The binder covers a stretch of helices, with charged, aromatic and glycine residues, and the neighbouring strand and loops of a DUF2789 domain-containing protein from Pseudomonadota.

Target: MEMMSEQKLTVEQAYRAMFYFLEHEYELTKSDELGGMLGSLSWQIWEGGHGPADPAAWQDWQDAVQKALTTNENAAPPDKQ

Starting antibody Fv: VH: QVQLVQSGAEVKKPGASVKVSCKASGYTFLFYYIHWVRQAPGQGLEYMGWILPYEGKTNYAQKFQGRVTMTRDTSISTVYMEVRRLRSDDTAVYYCATDYQDLGVWGQGTLVTVSS VL: DIVMTQSPSSLSASVGDRVTITCRASQNINNYLHWYQHEPGKAPKLLIYAASSLAGGVTSRFSGSGSGTDFTLTISTLQPEDFATYYCLQDYNYPLTFGGGTKVDIK

Nothing here is measured at the bench: structures and outcomes alike come from a model. Heavy- and light-chain residues carry H: and L:, target residues have no prefix, and numbering runs sequentially along each chain. Each round builds on, and is compared with, the best design so far.

What does H:Y54N + L:N93L do to the starting design?

Prediction: It underperforms in silico and is dropped. Beforehand, H:Y54 in CDR-H2 lies against G35, G36 and G39, and L:N93 in CDR-L3 touches E47, each also hydrogen-bonding to target backbone. The variant cannot be placed reliably, so its contacts are unknown.

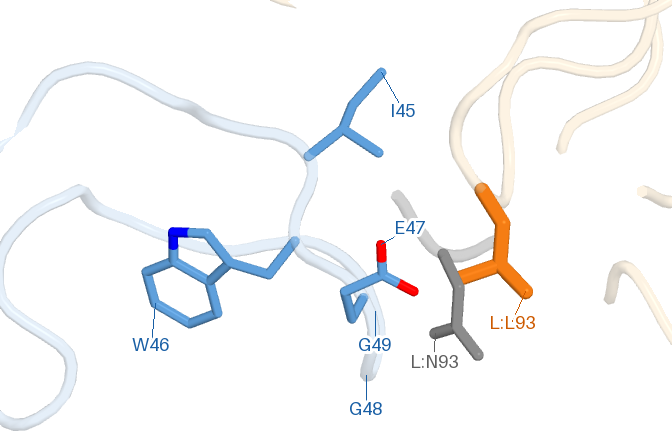
L:N93L near I45 to G49, with the old side chain gray, the new one orange and target residues blue. The close-ups each come from a single predicted structure, whose polar contacts are dashed; the discussion ignores those that don't recur across predictions.

How does H:Y32L + L:Y32W fare?

Prediction: The pair underperforms and is discarded. H:Y32 in CDR-H1 touches F19 and hydrogen-bonds to E23, while L:Y32 in CDR-L1 meets G49 and H50. Leucine's side chain cannot bond to E23, a possible cost, though no dependable structure shows it.

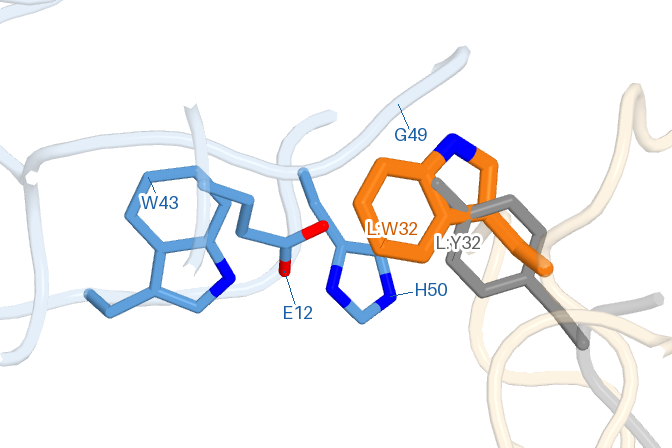
L:Y32W with E12, W43, G49 and H50.

What about H:F31Y + H:Y54N + L:Y32S?

Prediction: This underperforms too, so the start stands. H:F31 in CDR-H1 nestles among F19, Y26, G35, L38 and G39, a largely nonpolar site that may resist an added hydroxyl. With three changes and an uncertain pose, the cause stays open.

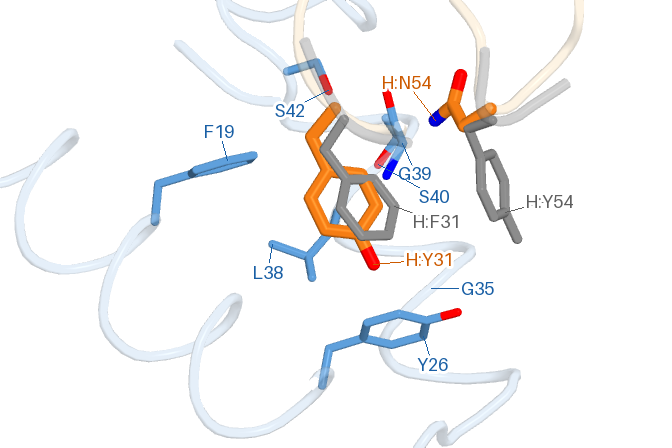
H:F31Y + H:Y54N laid onto the earlier design's pose, near F19, Y26, G35, L38 and G39.

Where does H:Y33N + L:Y92H + L:Y94F lead?

Prediction: It far outperforms the start in silico, and all three changes carry forward. The smaller H:N33 still hydrogen-bonds to Q44. In CDR-L3, L:H92 trades G48 and G49 for H50, while L:F94 extends from I45 to W46 and E47, pairing backbones with W46. Elsewhere, H:W50 gains a bond to the I45 backbone and L:Y32 one to E12. A closer fit along the strand may be responsible, but no single change can claim it.

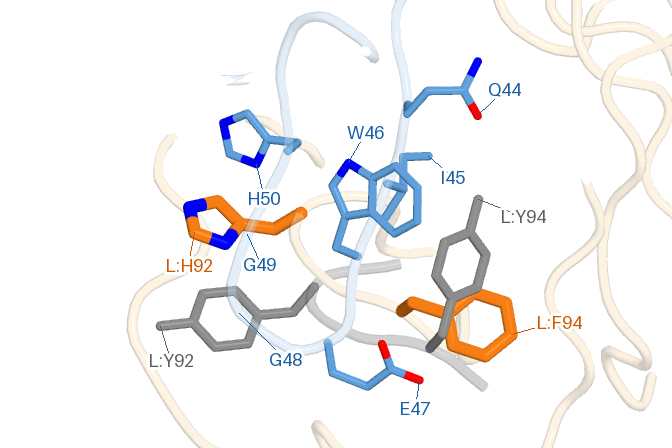
L:Y92H + L:Y94F along Q44 to H50.

What follows from H:F31H + H:N33Y?

Prediction: It underperforms by a wide margin and is set aside. Polar histidine may suit the hollow by F19 and L38 poorly, and tyrosine restores bulk beside Q44. No trustworthy pose emerges to support either idea.

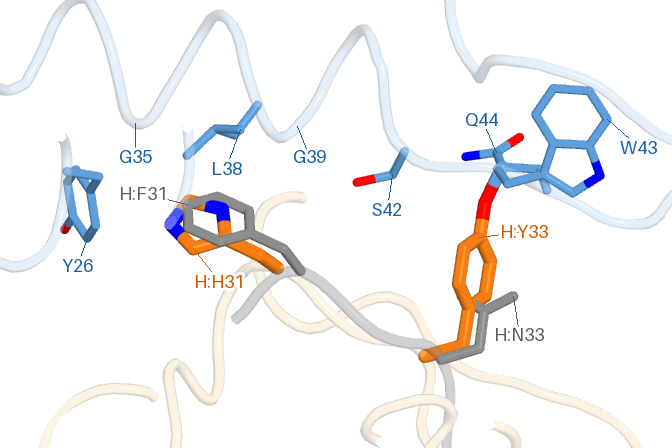
H:F31H + H:N33Y with Y26, L38, S42 and Q44.

How does the target receive H:T28K + H:F31N + H:D99I?

Prediction: The variant greatly underperforms and is dropped. H:K28 swaps hydrogen bonds to E23 and E27 for a salt bridge to E27. H:N31 keeps F19 and bonds to E23, but gives up Y26, G35, L38, G39 and S42. In CDR-H3, H:I99 finds no lasting partner, and H:D102 loses its salt bridge to R16. The new contacts probably cannot repay the lost phenyl ring.

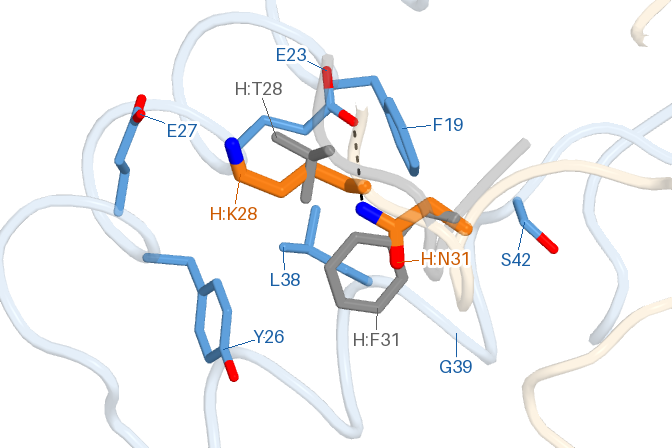
H:F31N + H:T28K with F19, E23, Y26, E27 and L38.

Does L:H92Y alone matter?

Prediction: It performs about level, and histidine stays. Either ring rests on H50, and the hydrogen bond there uses backbone, which may explain the indifference.

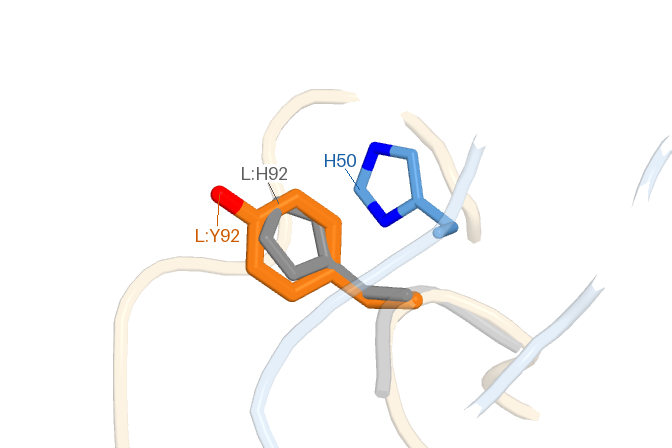
L:H92Y beside target H50.

What comes of H:Y32H + H:D102Y?

Prediction: Together they outperform the best design so far, and both are kept. H:H32 retains F19 and the bond to E23 but releases Y20, which H:Y100 now covers. H:Y102 lies against R16, replacing a salt bridge, and H:N33 gains a bond to the W43 backbone. Better packing along this helix is plausible, though the two contributions cannot be separated.

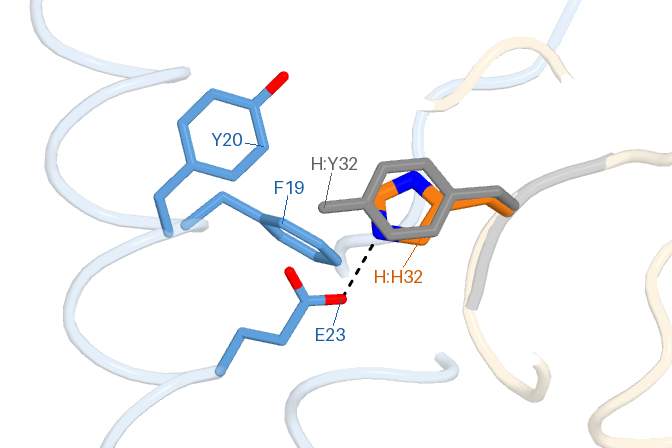
H:Y32H with F19, Y20 and E23.

And H:Y100A + L:F94K?

Prediction: This underperforms heavily in silico and is discarded. H:A100 exchanges ring packing on Y20 for backbone bonds to R16 and Y20. L:K94 holds only I45, losing E47 and the backbone pairing with W46. Bonds to W43, I45 and H50 also vanish, suggesting that the fit along the whole strand is disturbed.

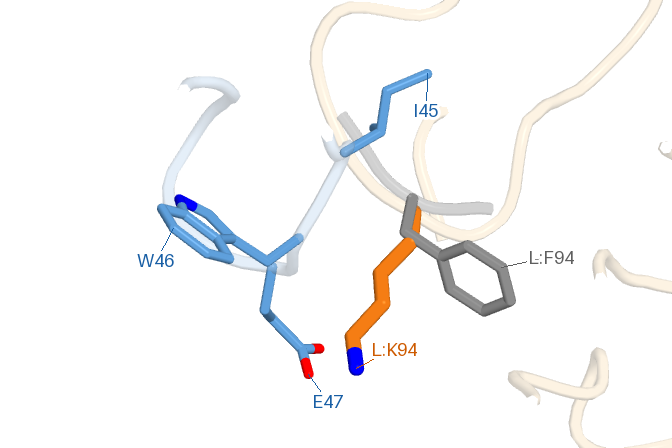
L:F94K with I45, W46 and E47.

What happens with L:N93T + L:F94Y?

Prediction: It underperforms, so neither change stays. L:T93 touches E47 without asparagine's hydrogen bond to its backbone. L:Y94 preserves the W46 pairing but no longer reaches E47. A poorer fit around E47 may be the cost.

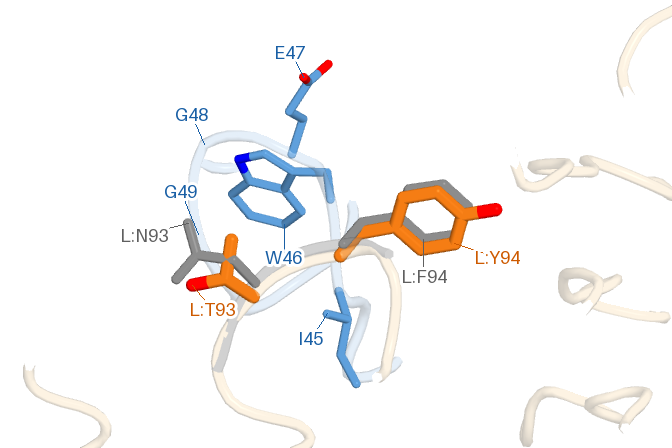
L:F94Y + L:N93T along I45 to G49.

How does L:Y32F + L:D91L + L:F94V compare?

Prediction: It underperforms sharply and is rejected. L:V94 keeps the same partners, and L:L91 only grazes I45, as aspartate does. Lacking a hydroxyl, L:F32 loses hydrogen bonds to E12 and H50, and L:H92 also loses its H50 bond. These polar losses are likely suspects, although none is isolated.

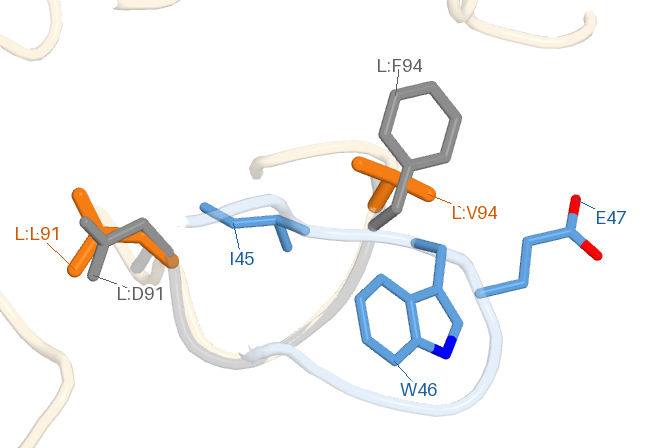
L:F94V + L:D91L with I45, W46 and E47.

What is the effect of H:F31T + H:Y102A?

Prediction: The pair underperforms by a large margin and is dropped. H:T31 keeps F19, L38 and S42 and bonds to E23, but misses Y26, G35 and G39. H:A102 leaves R16, and two light-chain bonds to H50 disappear. Threonine is probably too small to fill the phenylalanine's place.

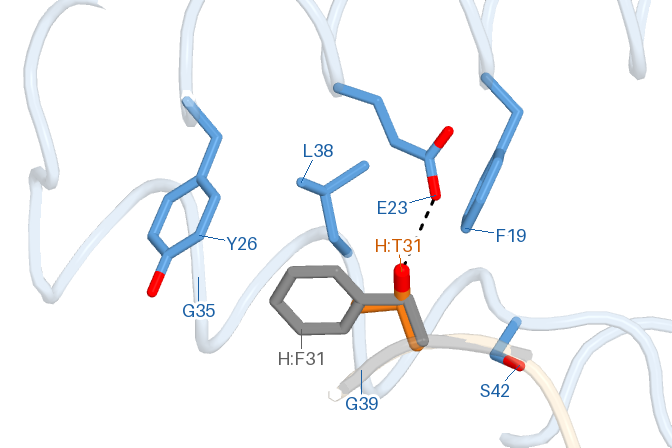
H:F31T with F19, E23, Y26, L38 and G39.

What of H:Y102G + L:F94S?

Prediction: It roughly ties and is not adopted. H:G102 leaves R16, while L:S94 loses E47 but retains I45 and the W46 backbone pairing. Neither ring appears essential, which points to H:F31T as the likelier cause in the previous round.

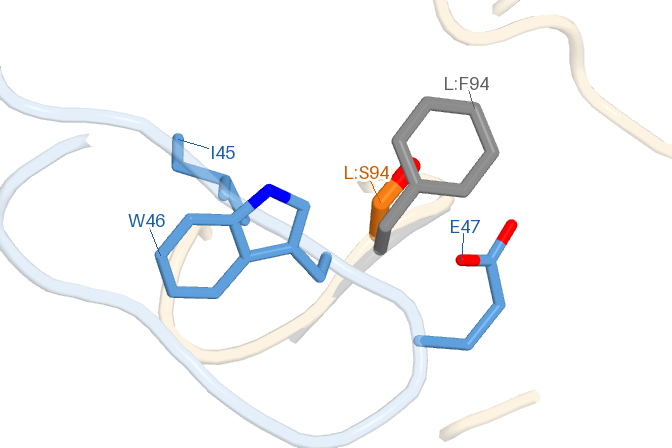
L:F94S with I45, W46 and E47.

What does H:Y54N do by itself?

Prediction: Performance is about unchanged, and tyrosine remains. Its ring covers G35 and G39, whereas asparagine merely brushes G39, so that packing seems to contribute little in this design.

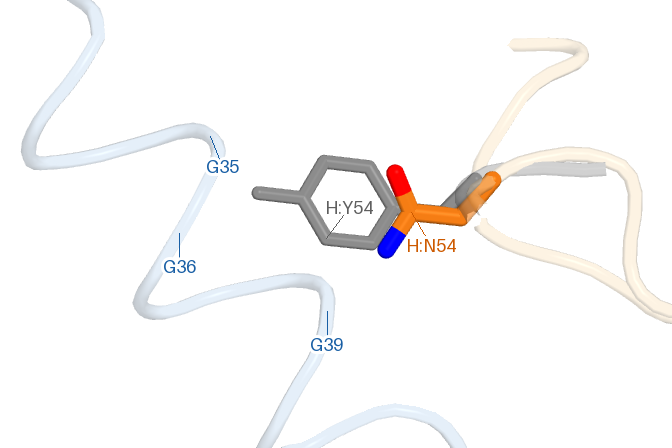
H:Y54N with G35, G36 and G39.

How does H:Y54V + L:Y32N + L:N93I turn out?

Prediction: The combination underperforms and is left behind. H:V54 loses the glycines, L:N32 loses its predecessor's bonds to E12 and H50, and L:I93 touches G49 instead of bonding to the E47 backbone. Since H:Y54 tolerates asparagine, the light-chain losses seem the more probable cause.

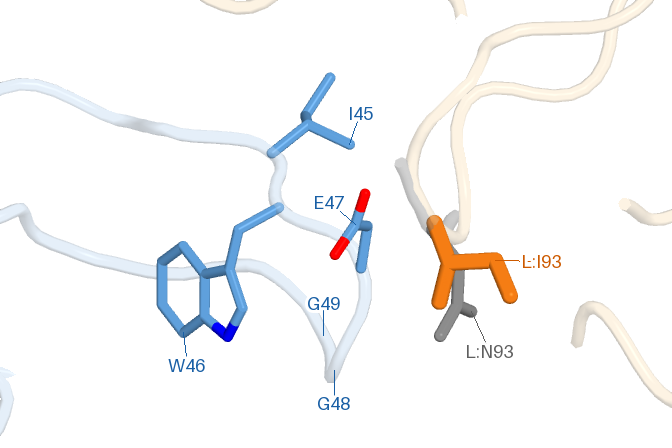
L:N93I along I45 to G49.

What does H:L52F bring?

Prediction: It outperforms in silico and is kept. Leucine at this CDR-H2 position touches only S42, while phenylalanine spans G39, S42 and Q44. Glycine leaves the helix backbone exposed, plausibly offering a flat ring room to settle. The gain comes despite H:N33 losing its W43 bond and H:W50 its Q44 contact.

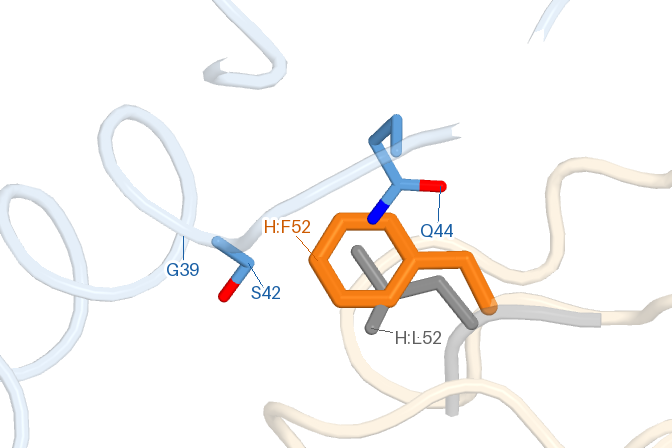
H:L52F with G39, S42 and Q44.

Where does H:W50Q + H:F52H + H:Y102W land?

Prediction: It underperforms and is not retained. H:Q50 loses tryptophan's bond to the I45 backbone. H:H52 bonds to S42 but leaves G39, and H:W102 touches R16 without tyrosine's hydrogen bond. Bonds from H:F31 to S42 and H:N33 to Q44 also go, so several losses may add up.

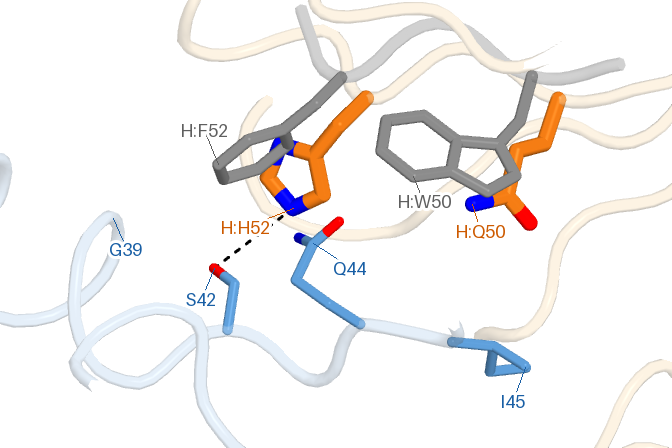
H:F52H + H:W50Q with G39, S42, Q44 and I45.

The overall best design carries H:Y32H + H:Y33N + H:L52F + H:D102Y + L:Y92H + L:Y94F. It far outperforms the start in silico, with a confidently predicted interface.

Final sequence: VH: QVQLVQSGAEVKKPGASVKVSCKASGYTFLFHNIHWVRQAPGQGLEYMGWIFPYEGKTNYAQKFQGRVTMTRDTSISTVYMEVRRLRSDDTAVYYCATDYQYLGVWGQGTLVTVSS VL: DIVMTQSPSSLSASVGDRVTITCRASQNINNYLHWYQHEPGKAPKLLIYAASSLAGGVTSRFSGSGSGTDFTLTISTLQPEDFATYYCLQDHNFPLTFGGGTKVDIK

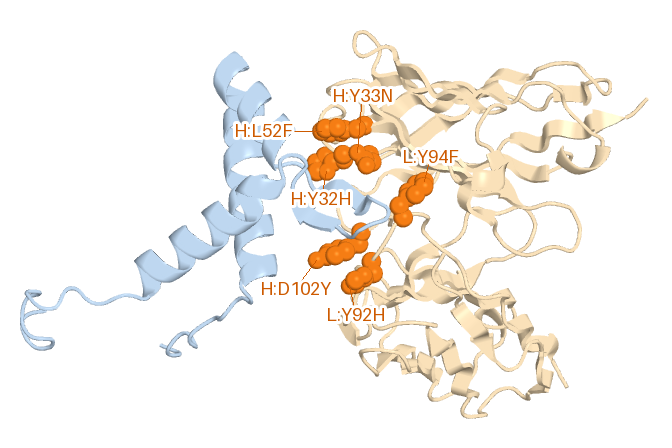
The final complex, with the target pale blue, the binder pale orange and side chains that differ from the start as orange spheres.

What, then, does this target want? On the helices, the predictions favor phenylalanine at H:31, among F19, Y26 and L38, and at H:52, across G39, S42 and Q44. Only the latter is supported by an isolated change. They also favor hydrogen-bonding side chains: H:H32 for E23, H:N33 for Q44, H:W50 and L:N93 for the backbone of I45 and E47, and L:Y32 for E12 and H50.

At L:94, backbone pairing with W46 seems to matter more than the ring, while H:54, H:102 and L:92 show some freedom. The combined changes argue against smaller or more polar residues at H:31, against lysine at L:94 together with removing the H:Y100 ring, and against stripping hydrogen bonds from the strand and its adjoining loop.